# An antibody against a helix and a strand edge

How do you grip a surface that offers both greasy side chains and exposed backbone? One calls for nonpolar shapes that fit, the other for precisely placed hydrogen bonds. That is the problem at this site on a dinitrogenase iron-molybdenum cofactor biosynthesis domain-containing protein from Desulfurobacteriaceae.

Here is the target: MRIAVPVNEDNGLDSTICEHFGHAPYFAIIDVEGESINLSIFPNPAVEHAAGQIPRMLAEKGVNMIIASRMGEKAKLFFKQFGIEAVTGASGTLKDIISRITA

And here is the starting antibody Fv: VH: EVQLLESGGGVVQPGGSLRLSCAASGFWIFFHEMNWVRQAPGRGLEWVSAIGALGGPTYYADSVKGRFTISRDNSKNTLYLQMNSLRAEDTAVYYCAKLTRIVKVMGNPVVNAYWGQGTLVTVSS VL: DIVMTQSPLSLPVTPGEPASISCRSSQSLLDSKGNNRLDWYLQKPGQSPQLLIYLASNRFSGVPDRFSGSGSGTDFTLKISRVEAEDVGVYYCMQDLQYPITFGQGTRLEIK

Every structure here is computed, and every binding outcome is judged from those models, not measured. Antibody residues carry HC or LC for heavy or light chain, unlabelled residues are the target's, and numbering runs sequentially along each chain.

## Around the C-terminal helix

Our first trial is HC W28Q/H32W, and predicted binding goes down sharply. In CDR-H1, HC W28 lies against I67, I97, R100 and I101, while HC H32 hydrogen-bonds to the backbone of I101 and A103. The mutant has no reliable pose. Losing a broad ring or crowding a polar site could each explain that.

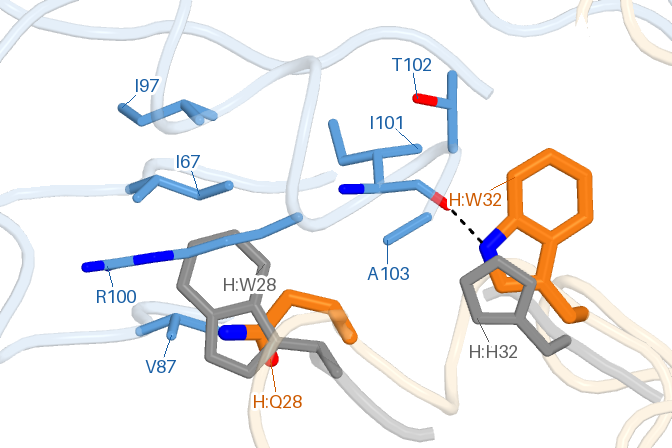
HC W28Q/H32W near target I67, I97 and R100 to A103, with old side chains gray, new ones orange and target residues blue. Only one of the repeated predictions is pictured each time, with dashes for its possible hydrogen bonds; a bond that most other predictions lack is treated as absent in the text.

The HC K98W/N112Y substitution greatly reduces predicted affinity. These CDR-H3 residues start out hydrogen-bonded to the backbone of A103 and T102, respectively. With aromatics there, no convincing complex emerges, perhaps because the rings cannot reproduce those bonds.

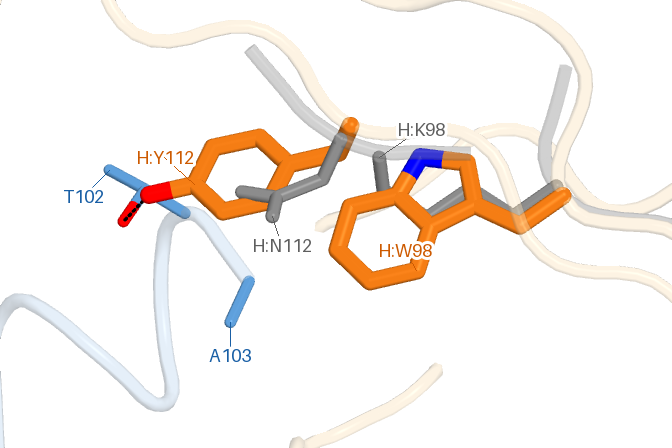
HC K98W/N112Y beside target T102 and A103.

Next we assess HC F31D with LC R37N; the binder is predicted to fall far short of the working design, our best so far. HC F31 touches I3 and I101, whereas LC R37 has no consistent target contact. The pose becomes uncertain, plausibly because aspartate brings charge into a nonpolar patch.

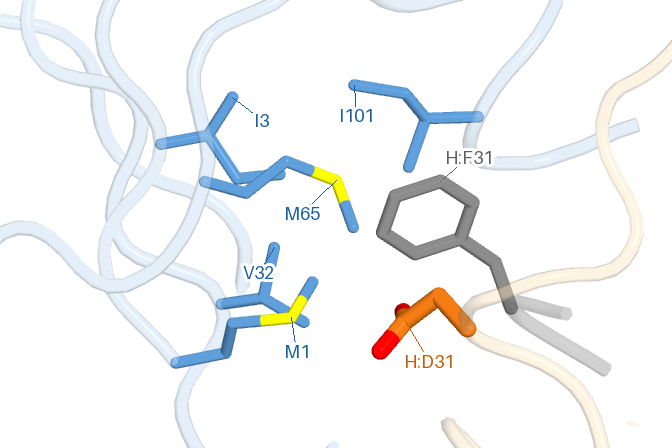
HC F31D among target M1, I3, M65 and I101.

The HC F31Y/N112R variant is expected to bind much worse. It adds a hydroxyl near I3 and I101 and replaces the amide that bonds to T102 with a long cation. The model finds no dependable pose, and we cannot separate the two effects.

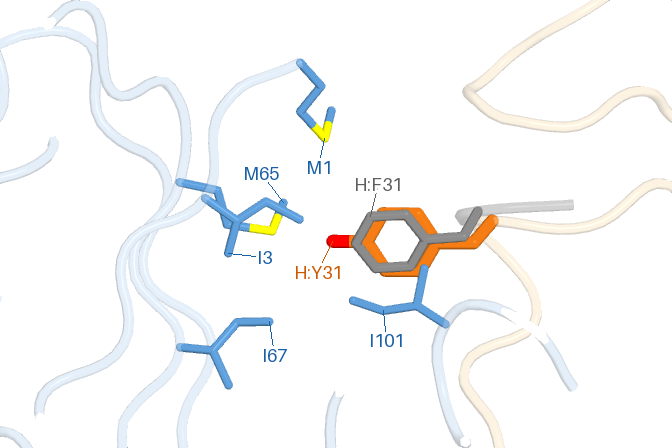
HC F31Y near target I3, M65, I67 and I101.

## Along CDR-H3

Following HC F27W/V103R, the target should be bound about as well as by the working design. HC R103 keeps valine's contact with I37 and reaches E35 and T102, while HC W27 keeps A103 but loses R100. Gains and losses may cancel, and we keep neither mutation.

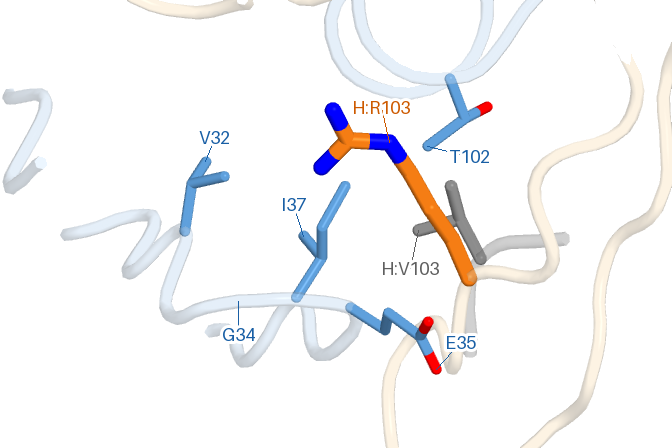
HC V103R near target E35, I37 and T102.

With HC V111P and LC I101P, predicted binding drops steeply. Neither original residue steadily touches the target, so contacts do not explain why the pose becomes unreliable. Proline restricts the backbone and may distort CDR-H3 or CDR-L3.

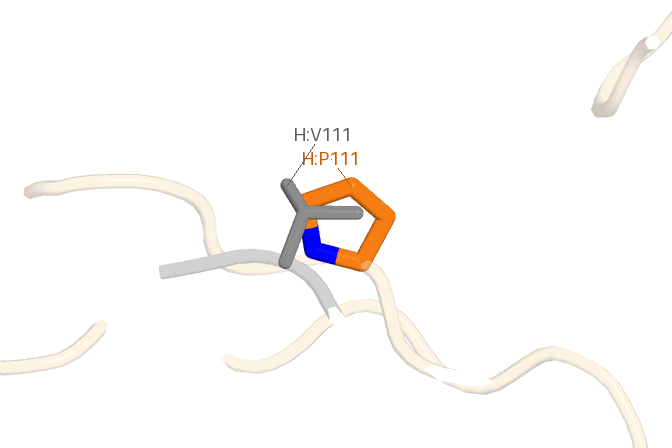
HC V111P, with no target residue close enough to draw.

## CDR-H1 and the hydrophobic patch

The HC G26M/W28F substitution reduces predicted affinity. HC M26, like glycine, only grazes the target. HC F28 keeps the backbone hydrogen bond to R100 and still touches I101, but no longer reaches I67 or I97. HC R101 also loses its bond to G34.

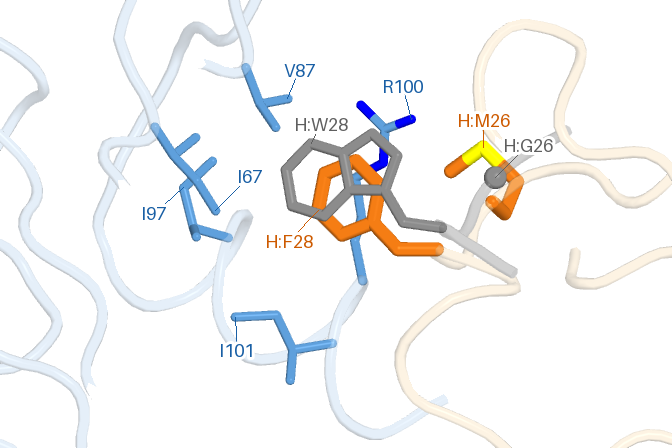
HC G26M/W28F with target I67, I97, R100 and I101.

We assess HC W28I/K104R, and in the model it underperforms the working design. HC R104 preserves the backbone bonds to E35 and I37, but HC I28 retains only R100 as a partner. Both this trial and the previous one suggest that tryptophan's reach matters.

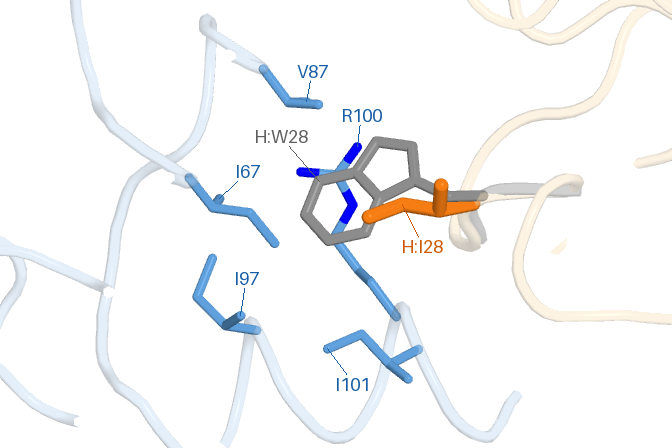
HC W28I near target I67, I97, R100 and I101.

The HC H32Y/Y114F variant is predicted to bind far worse, with no trustworthy pose. Tyrosine, like tryptophan earlier, may be too large for the backbone bonds that HC H32 makes. But HC Y114, which rests on A103, loses its hydroxyl at the same time.

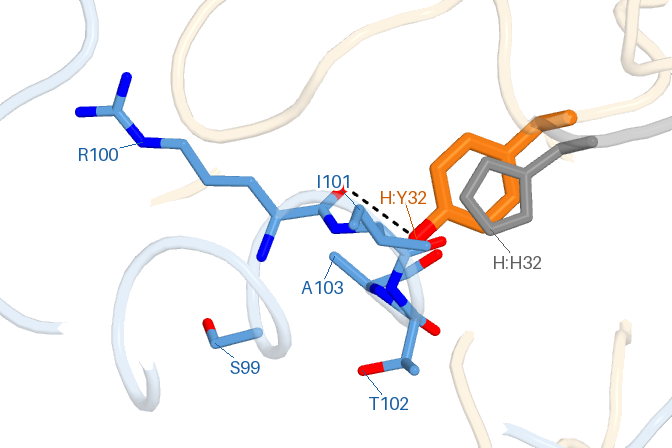
HC H32Y beside target S99 to A103.

Following HC F31A/N112S, the target is expected to be bound better, and this becomes the working design. HC A31 gives up I3 and I101 and touches M1, while HC S112 bonds to the backbone of A103 instead of T102. Now look at the neighbours: HC F30 gains I3 and I67, and HC W28 gains A90, although HC F27 loses R100. Removing one ring may let the others settle deeper, though the serine could also contribute.

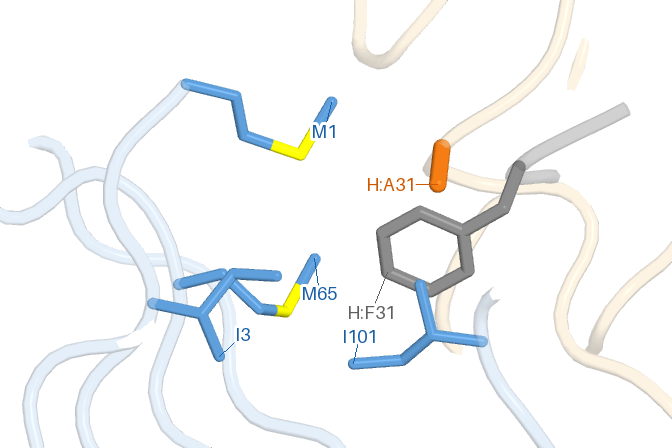
HC F31A near target M1, I3, M65 and I101.

## The strands and their edge

With HC V103S/S112R, predicted binding goes down. HC S103 loses the packing on I37 and only brushes E35. HC R112 leans on A103 without serine's hydrogen bond. Either loss could account for the decline.

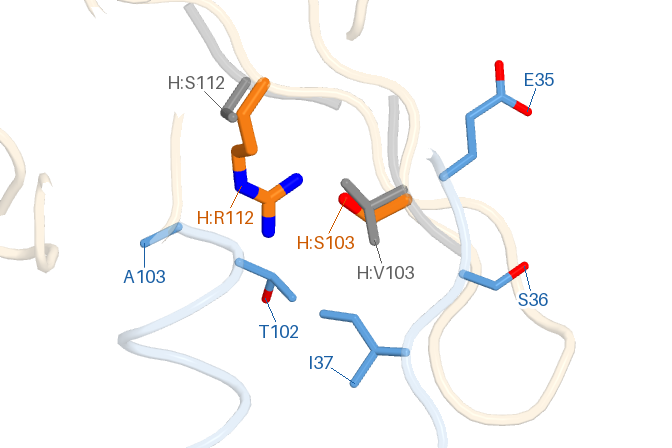
HC V103S/S112R near target E35 to I37, T102 and A103.

The HC F30D/Y114F substitution severely reduces predicted affinity and leaves the pose unresolved. HC F30 now covers M1, I3, M65, I67 and V87, a surface poorly suited to a carboxylate. That is a likely cause, but HC Y114F also featured in an earlier large drop.

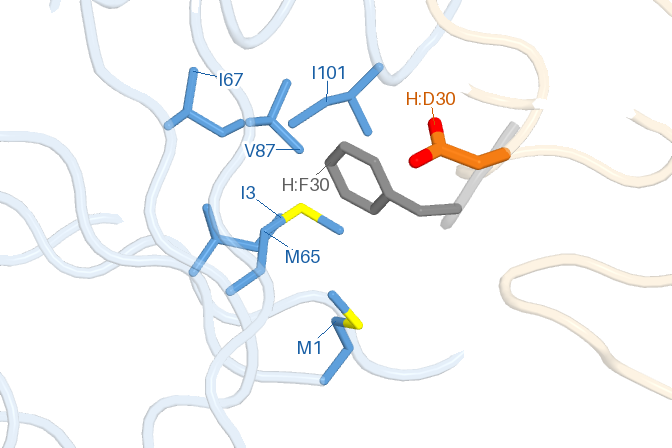
HC F30D among target M1, I3, M65, I67 and V87.

We assess HC R101V/V105I; by prediction, it trails the working design. HC I105 adds I98 to its contact with T102, but HC V101 cannot make arginine's hydrogen bond to the G34 backbone. The extra packing apparently does not compensate.

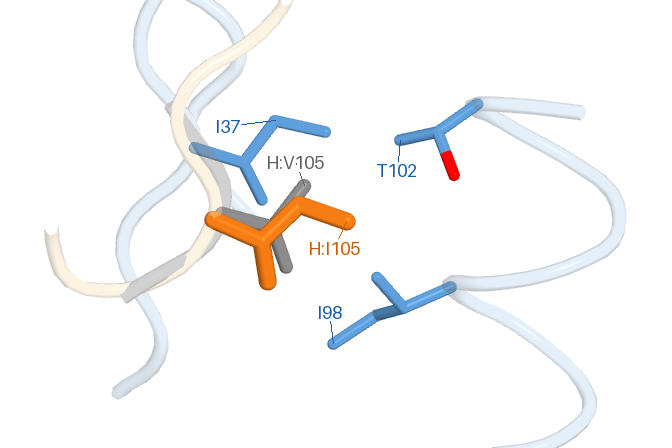
HC V105I beside target I37, I98 and T102.

The HC F30Y/V103H variant is expected to bind much worse and has no credible pose. Tyrosine may push a hydroxyl into the nonpolar patch under HC F30. Histidine may also fit poorly against I37, although arginine was accommodated there.

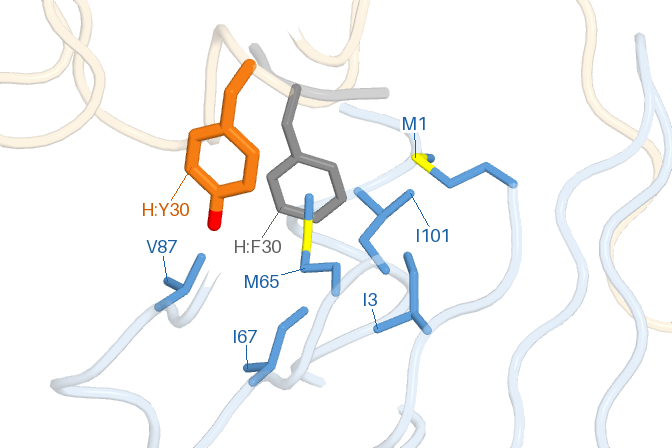
HC F30Y among target M1, I3, M65, I67 and V87.

## The chain end and the flanks

Following HC I102R/Y114H, the target is predicted to be bound far better, and we carry both mutations forward. HC H114 keeps tyrosine's packing on A103 and adds a hydrogen bond to its backbone, while HC S112 gains a bond to T102. HC R102, like isoleucine, hardly meets E35, though its charge could complement that acid. Neither mutation is tested alone.

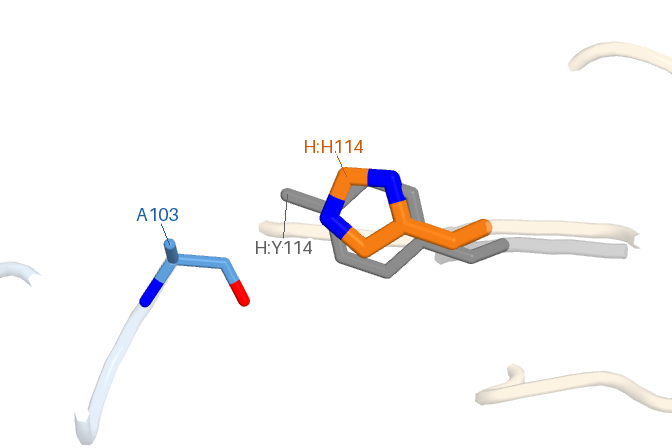
HC Y114H beside target A103.

With HC A31F/M106N, predicted binding falls sharply. HC N106 keeps the backbone bond to I37 and adds a bond to L39, but loses methionine's packing on L13. The restored HC F31 reclaims I3 and I101, while HC F30 loses I3 and I67 and HC W28 loses A90. Those are the very contacts gained with alanine, which supports the idea that the rings compete for space.

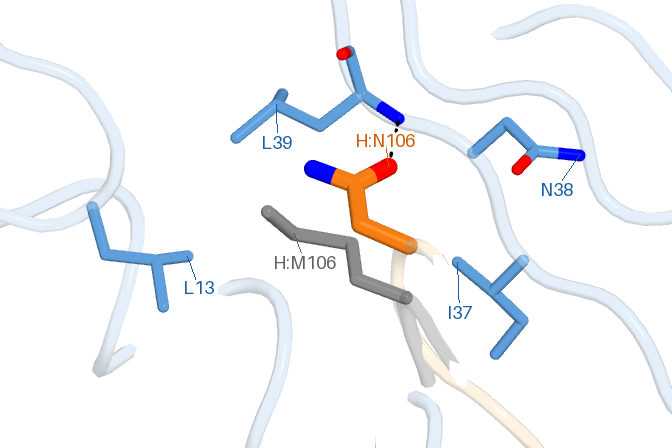
HC M106N near target L13, I37, N38 and L39.

The HC F27L/R102M substitution strongly reduces predicted affinity. HC L27 still touches A103, and HC M102 remains marginal to E35. HC H114 loses its packing on A103, but other residues gain contacts, so the size of the drop is largely unexplained. Losing the charge near E35 is one possibility.

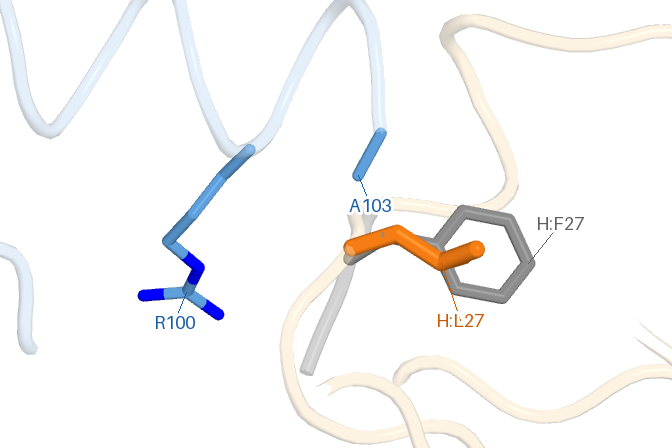
HC F27L near target R100 and A103.

## The whole interface

The best design carries HC F31A/I102R/N112S/Y114H and is predicted to bind far better than the start, with a confidently modelled interface.

Here is its sequence: VH: EVQLLESGGGVVQPGGSLRLSCAASGFWIFAHEMNWVRQAPGRGLEWVSAIGALGGPTYYADSVKGRFTISRDNSKNTLYLQMNSLRAEDTAVYYCAKLTRRVKVMGNPVVSAHWGQGTLVTVSS VL: DIVMTQSPLSLPVTPGEPASISCRSSQSLLDSKGNNRLDWYLQKPGQSPQLLIYLASNRFSGVPDRFSGSGSGTDFTLKISRVEAEDVGVYYCMQDLQYPITFGQGTRLEIK

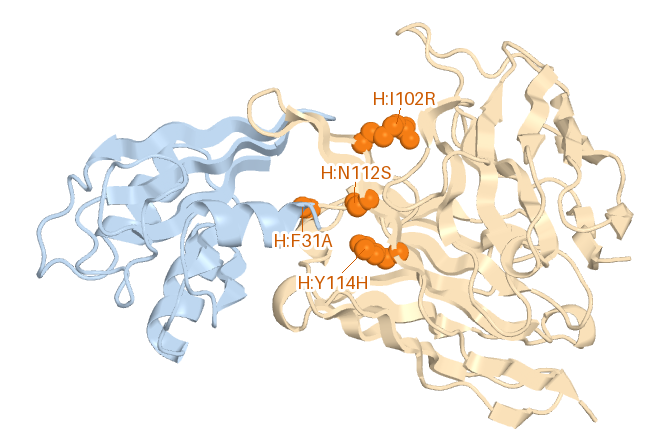
The final complex, with the target pale blue, the binder pale orange and side chains that differ from the start as orange spheres.

So what does this target want? The predictions favor tryptophan at HC 28 and phenylalanine at HC 30, spread over the hydrophobic surface from M1 and I3 to I67, V87 and I101, with a small residue at HC 31 to leave them room.

Around I101 to A103, they favor hydrogen bonds to the target backbone from HC H32, K98, S112 and H114. Along the strand edge, HC K104 and M106 pair through their backbones with E35 and I37, while HC V103, V105 and M106 supply nonpolar packing. HC R101 bonds to G34, and HC R102 and LC K33 put positive charge near E35.

The models disfavor designs with acids at HC 30 or 31, tyrosine at HC 30, bulky replacements at HC 32, 98 or 112, or prolines at HC 111 and LC 101. Since every trial pairs two mutations, each of these single-position preferences remains an inference.